The target is an FMN-dependent dehydrogenase from Actinomycetes, possibly a single domain of it: MPSYRTVLTVAALRPGRSPGDVEDAARAAVEATTTLEAFQVGIVAGEPHVTVRFTGVDDAEAREVHERVTVAVDAVAETPRRLLGKVVAGRTVPLATGPGAWRE

The starting binder is a nanobody (VHH): EVQLVESGGGVVQPGGSLRLSCAASGFTFSDSIMYWYRQAAGIERELIASITNDGSVFYVDSVKGRFTISRDNSENTMYLQMNSLRAEDTGLYYCATDVWDDGSVTSVWGQGTLVTVSS

Computed backbone of the complex, before any changes:
């Protein structure tokens, strides 16, 4: 079963929201249709990132999950950058989701 | 380490052509999605074209039909062929990519190459 990663930059939390709400939203969005493998938080160049690792049967399903995760998390926090990757031979290879996913 | 170096900018008259190059090193170029951005004075940097690892392309409307993005994976180089240039195409042109590193992603930008379209 292919493994995929959604990476989101997490900027400001929306009013009344907490960091835990970000994980809850991502988990619910993934688990509606597939398996959440991991949820990871990190900081890259001083900016918080979340990495949502999930399984999918193919790239089309992964794109649907990615969009559902991005919508769900965006309801909790600003997500100015949104990236999708596929694990291929031990590497993460980016998948195109449209140019808007690369906004800084 | 990871580097992007643009070249090919210059001064050209309206209606003219230029070909930009972006030489890449320090990552697996053939797996990457590559981007061209431009920045005119007083304007935010804007995406103008992108190309996937398998060669699918995207253009913003303002350049569609005039610009052609391409890549040569054997030379680790991306290109932007710019035809029918207009004064509004003047600006600093950047190539960019994202490098995936075990659960994180880093944006990498070149230094830019200047394109001036003037009469």

Residues are numbered sequentially along each chain, not by an antibody scheme. The site lies mainly on the target's strands, where Val7 and Leu83 offer a hydrophobic patch and Arg5, Arg81 and Arg91 supply positive charge. It continues past Pro94 to Trp102 in a helix.

The binder's CDR3 loop covers the patch with Trp100 and Val105, while its Asp98 pairs with target Arg81. In CDR1, Asp31 pairs with target Arg91 and Tyr35 rests against target Trp102.

All structures are computed, and every change in binding reflects how a predictive model scores the variant's interface, not a measurement. Each round starts from the baseline, the best design so far.

## Round 1: Positions 100 and 105

With tyrosine in place of Trp100 and lysine in place of Val105, predicted affinity falls. Both original side chains contact target Val7 and Leu83, and the model cannot place the variant reliably. A smaller ring and a new charge probably suit this nonpolar patch poorly. The starting design remains the baseline.

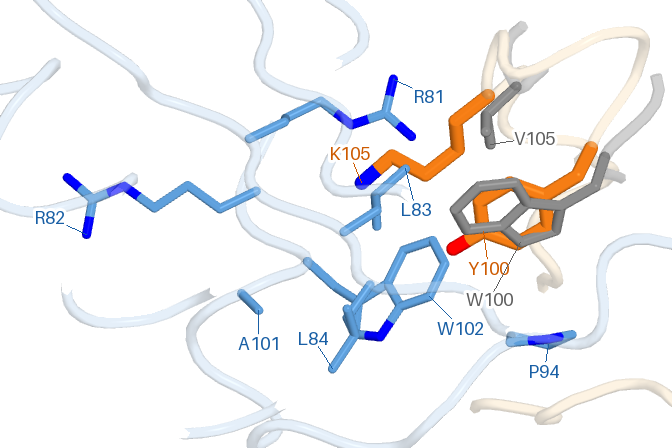
Tyr100 and Lys105 are overlaid on the baseline pose near target Leu83 and Pro94, with old side chains gray, new ones orange and target residues blue. Here and below, any dashes link polar atoms that lie close in one sampled model; the text goes by what most predictions agree on, which may be fewer bonds.

## Round 2: Positions 105 and 107

Threonine in place of Val105, with glycine in place of Ser107, is expected to reduce affinity, and neither is kept. No dependable pose emerges. Threonine resembles valine in shape but would bring a hydroxyl to target Val7 and Leu83, while glycine lacks the side chain that hydrogen-bonds to target Arg81. Either could be costly.

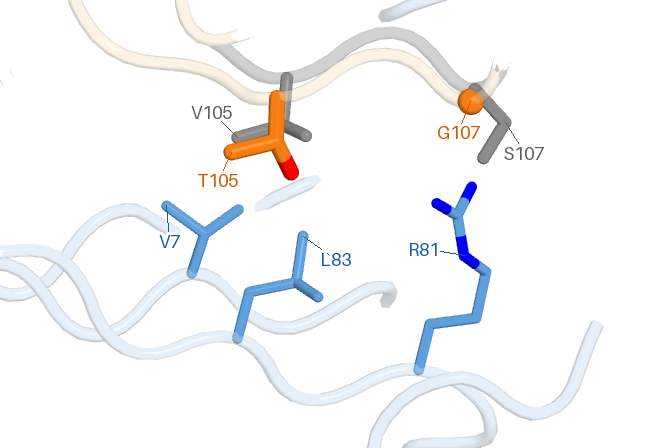
Thr105 and Gly107 are superimposed on the baseline pose beside target Val7, Arg81 and Leu83.

## Round 3: Positions 33 and 107

A variant with tyrosine in place of Ile33 and leucine in place of Ser107 is inferior by the score and is set aside. Ile33 normally lies along target Pro94, Leu95 and Ala96. The new arrangement is uncertain, but tyrosine may be too bulky there, and leucine cannot reproduce serine's hydrogen bond to target Arg81.

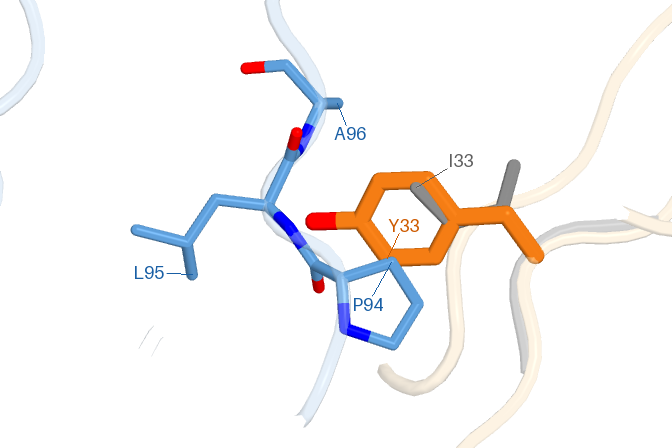
Tyr33 is laid onto the baseline pose near target Pro94, Leu95 and Ala96.

## Round 4: Positions 103 and 107

With aspartate in place of Gly103 and glutamine in place of Ser107, the modelled interface improves. Asp103 retains glycine's backbone hydrogen bond to target Thr51, adds a salt bridge to target Arg5, and fits against target Gln40, Thr51 and Arg53. Gln107 only grazes target Arg81.

Elsewhere, binder Leu47 reaches target Trp102 and binder Asp102 gains a backbone hydrogen bond to target Thr92, although Trp100 leaves target Pro94. The new charge pair is a likely contributor, but it is not tested alone. Both mutations enter the baseline.

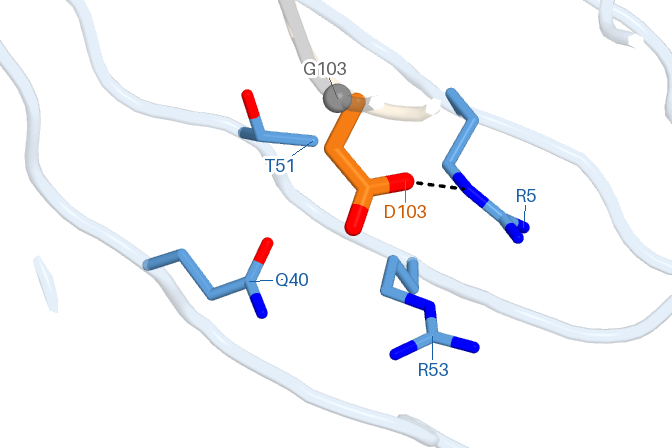
Aspartate replaces Gly103 beside target Arg5, Gln40, Thr51 and Arg53.

## Round 5: Positions 32 and 98

Valine in place of Ser32 and tryptophan in place of Asp98 make the design far less likely to bind, by the model. Ser32 has little contact with target Pro94, whereas Asp98 pairs with target Arg81 and touches target Leu83. The variant has no trustworthy pose, but exchanging that acid for a large neutral ring is a plausible cause. The baseline stands.

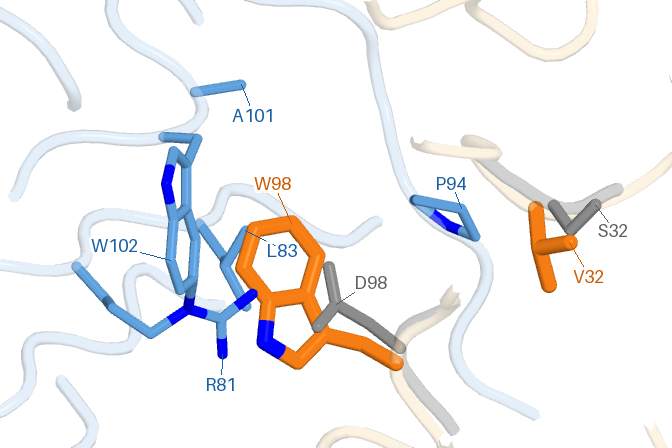
Trp98 and Val32 are overlaid on the baseline pose near target Arg81, Leu83 and Pro94.

## Round 6: Positions 58 and 105

Given tyrosine in place of Phe58 and leucine in place of Val105, predicted affinity falls sharply, so both are dropped. Phe58 sits against target Gly98 and Pro99, and Val105 on the hydrophobic patch. One site may have little room for an extra hydroxyl or carbon, though without a reliable pose the contacts cannot explain so large a loss.

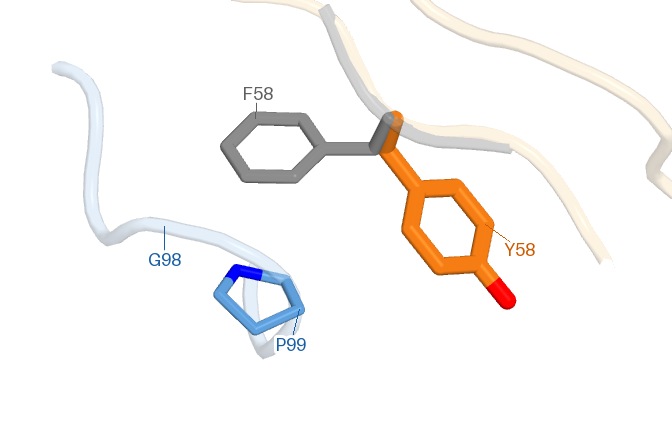
Tyr58 is superimposed on the baseline pose beside target Gly98 and Pro99.

## Round 7: Positions 52 and 106

Phenylalanine in place of Thr52 and valine in place of Thr106 leave predicted affinity essentially unchanged. Phe52 keeps the contact with target Ala96 and reaches Ala101, Val106 settles against target Val44, and binder Asn53 hydrogen-bonds to the backbone of target Pro94. Added contacts need not make a better interface, and the baseline is retained.

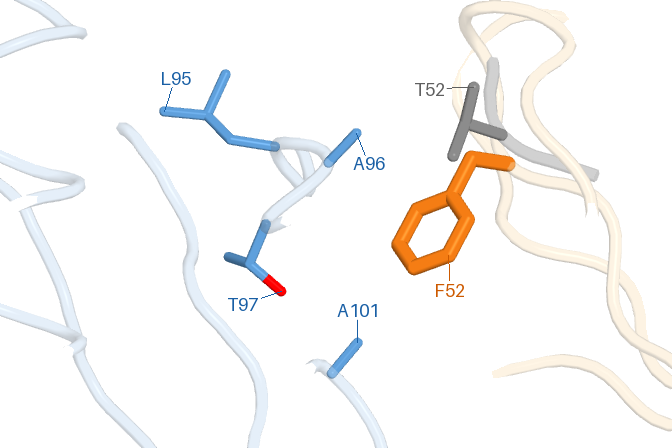
Phenylalanine replaces Thr52 near target Ala96 and Ala101.

## Round 8: Positions 53 and 103

With threonine in place of Asn53 and tyrosine in place of Asp103, the modelled interface deteriorates. Position 53 stays marginal to target Pro94. Tyr103 holds the backbone bond to target Thr51 but loses the salt bridge to target Arg5, and binder Asp102 loses its bond to target Thr92. This suggests that charge serves position 103 better than bulk. Neither mutation is kept.

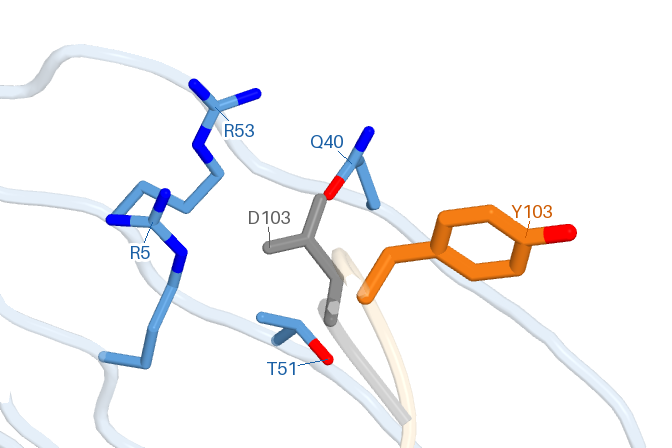
Tyrosine replaces Asp103 among target Arg5, Gln40, Thr51 and Arg53.

## Round 9: Positions 100 and 105

Glutamate in place of Trp100, together with isoleucine in place of Val105, is expected to reduce affinity greatly. The baseline tryptophan spans target Arg5, Val7, Leu83 to Gly85, and Thr92. The variant cannot be positioned with confidence, but glutamate would cover less of this surface and could bury a charge. Isoleucine's share is unknown, and the pair is discarded.

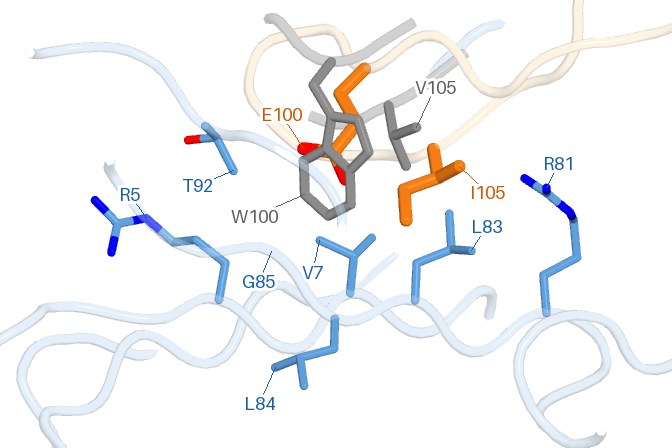
Glu100 and Ile105 are laid onto the baseline pose near target Val7, Leu83 and Thr92.

## Round 10: Positions 52 and 53

Leucine in place of Thr52 and tyrosine in place of Asn53 give a design that is inferior by the score. The original CDR2 residues meet target Ala96 and brush target Pro94, respectively, and their replacements have no reliable placement. Since position 52 accommodates phenylalanine in round 7, size there seems an unlikely explanation by itself. The baseline holds.

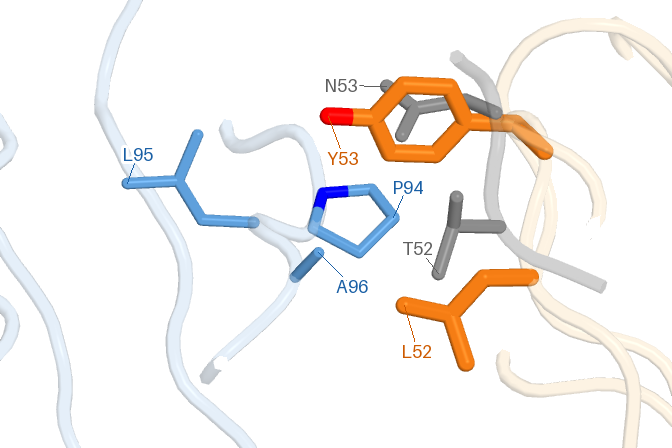
Leu52 and Tyr53 appear with target Pro94, Leu95 and Ala96.

## Round 11: Positions 50 and 99

With valine in place of Ser50 and isoleucine in place of Val99, predicted affinity rises. Ser50 has no consistent partner, but Val50 meets target Trp102, plausibly giving its ring a nonpolar support. Position 99 makes no lasting contact before or after, though it could act indirectly. Binder Asn53 gains a hydrogen bond to the backbone of target Pro94, and Trp100 regains contact with that proline. Both mutations are carried forward.

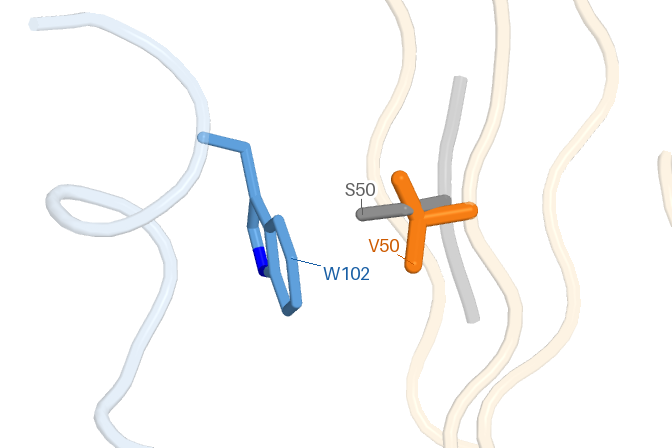
Valine replaces Ser50 next to target Trp102.

## Round 12: Positions 50 and 106

Serine in place of Val50 and glutamate in place of Thr106 make binding less likely, by the model. Binder positions 50 and 58 both lose target Trp102, and Asn53 loses its hydrogen bond, while Glu106 still contacts target Val44. This supports a role for Val50, although a charge beside the target's valine may also be unfavorable. The baseline is unchanged.

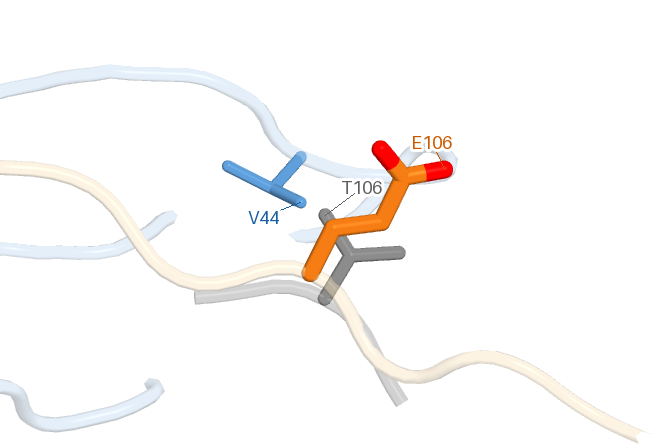
Glutamate replaces Thr106 beside target Val44.

## Round 13: Positions 32 and 102

Tyrosine in place of Ser32, with methionine in place of Asp102, is expected to enhance affinity. Tyr32 rests on target Pro94, where serine has no stable contact. Met102 preserves the backbone bond to target Thr92 and reaches target Val87, while binder Ile33 gains contact with target Ala96. Aromatic rings pair well with proline, and methionine suits a hydrophobic neighbor, so either may contribute. This becomes the baseline.

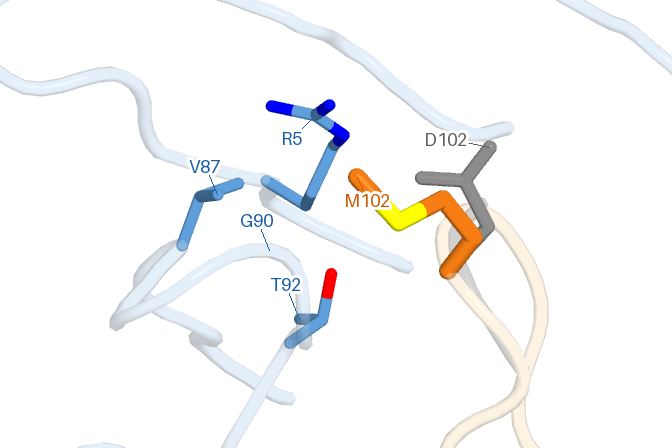
Methionine replaces Asp102 near target Val87 and Thr92.

## Round 14: Positions 58 and 107

With serine in place of Phe58 and leucine in place of Gln107, the modelled interface deteriorates. Leu107 makes fuller contact with target Arg81, but Ser58 gives up target Trp102. Binder Thr52 also loses that ring, Asp31 loses target Val93, and Asn53 loses its hydrogen bond. Removing the phenyl ring may loosen this whole side of the interface. Neither mutation is adopted.

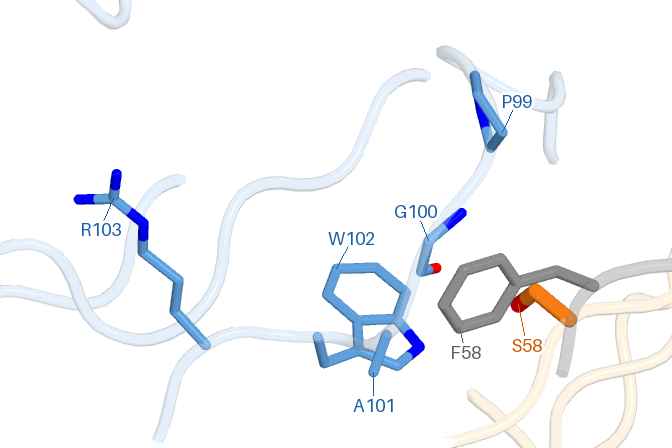
Serine replaces Phe58 near target Pro99 and Trp102.

## Round 15: Positions 31 and 32

The combination of isoleucine in place of Asp31 and phenylalanine in place of Tyr32 is inferior by the score. Ile31 still touches target Val93 but cannot form the salt bridge to target Arg91. Phe32 only skims target Pro94, and Ile33 loses target Ala96. Lost charge pairing and looser packing may both matter, and the baseline stays.

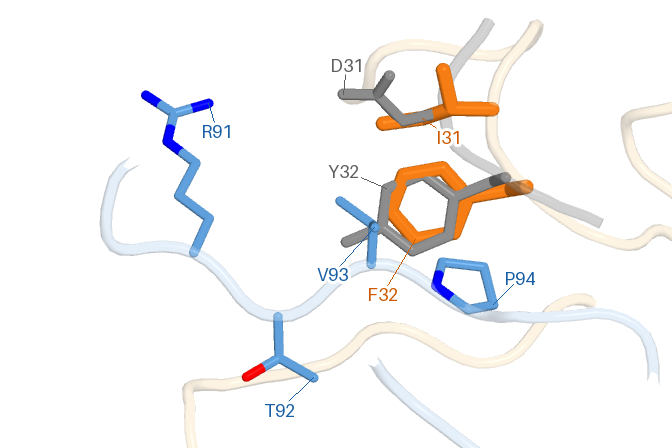
Ile31 and Phe32 are shown with target Arg91, Val93 and Pro94.

## Round 16: Positions 32 and 100

With valine in place of Tyr32 and phenylalanine in place of Trp100, predicted affinity falls steeply. Phe100 keeps target Gly85, Thr92 and Pro94 but no longer reaches Arg5, Val7, Leu83 or Leu84. Val32 scarcely meets target Pro94, and Ile33 again loses target Ala96. The smaller ring appears unable to span the patch. Both mutations are rejected.

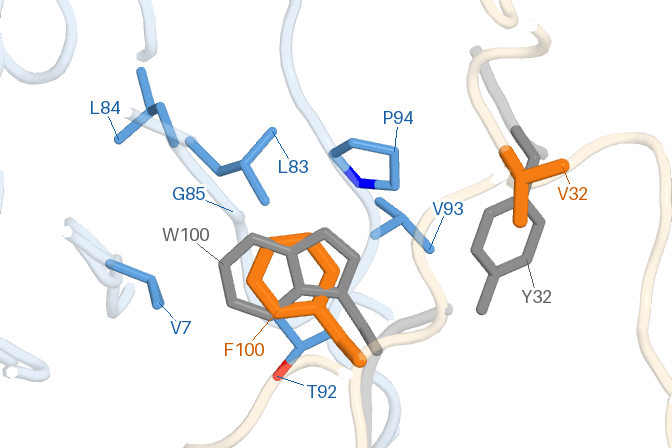
Phe100 and Val32 appear with target Val7, Leu83, Thr92 and Pro94.

## Round 17: Positions 32 and 106

Phenylalanine in place of Tyr32 and asparagine in place of Thr106 are expected to reduce affinity. Here Phe32 keeps the contact with target Pro94, and position 106 remains at the fringe of target Val44, so the contacts do not explain the decline. The baseline is kept.

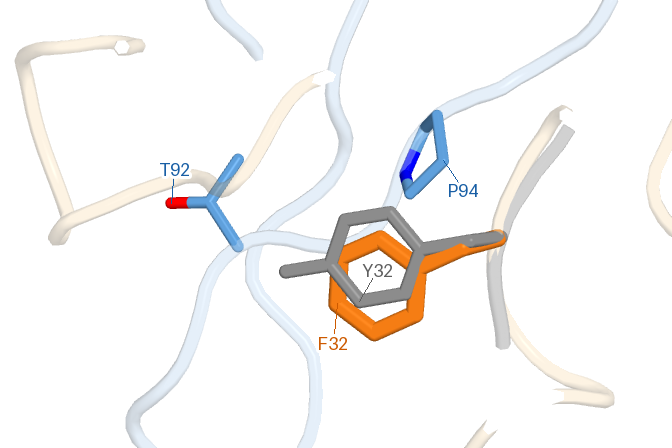
Phenylalanine replaces Tyr32 beside target Thr92 and Pro94.

## What the target favors

The best design is that of round 13, carrying Tyr32, Val50, Ile99, Met102, Asp103 and Gln107. It is far superior to the start by the score, although confidence in its predicted interface is moderate.

Its sequence is: EVQLVESGGGVVQPGGSLRLSCAASGFTFSDYIMYWYRQAAGIERELIAVITNDGSVFYVDSVKGRFTISRDNSENTMYLQMNSLRAEDTGLYYCATDIWDMDSVTQVWGQGTLVTVSS

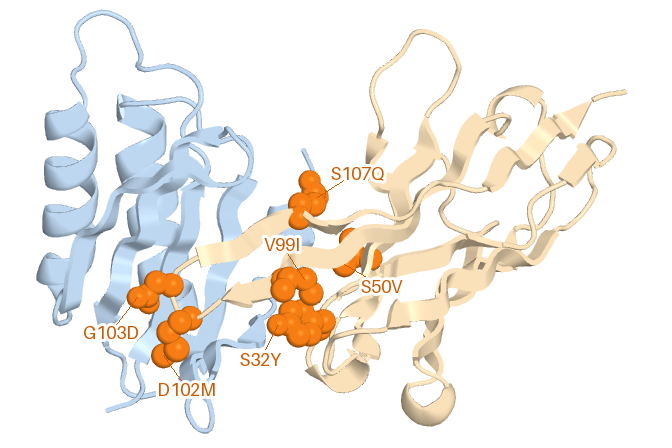
The final complex shows the target in pale blue and the binder in pale orange, with side chains that differ from the start as orange spheres.

The predictions favor a hydrophobic center, with the binder's broad Trp100 and compact Val105 over target Val7 and Leu83. Around it, they favor acids facing arginines: binder Asp31, Asp98 and Asp103 with target Arg91, Arg81 and Arg5, respectively.

Nonpolar and aromatic side chains extend the modelled interface. Binder Tyr32 and Ile33 cover target Pro94, Met102 reaches target Val87, and binder Tyr35, Leu47, Val50 and Phe58 gather around target Trp102.

The predictions disfavor shrinking Trp100, altering Val105 even modestly, removing any of those acids, or replacing Tyr32 or Phe58. Because the mutations come in pairs, each preference for a single position remains an inference.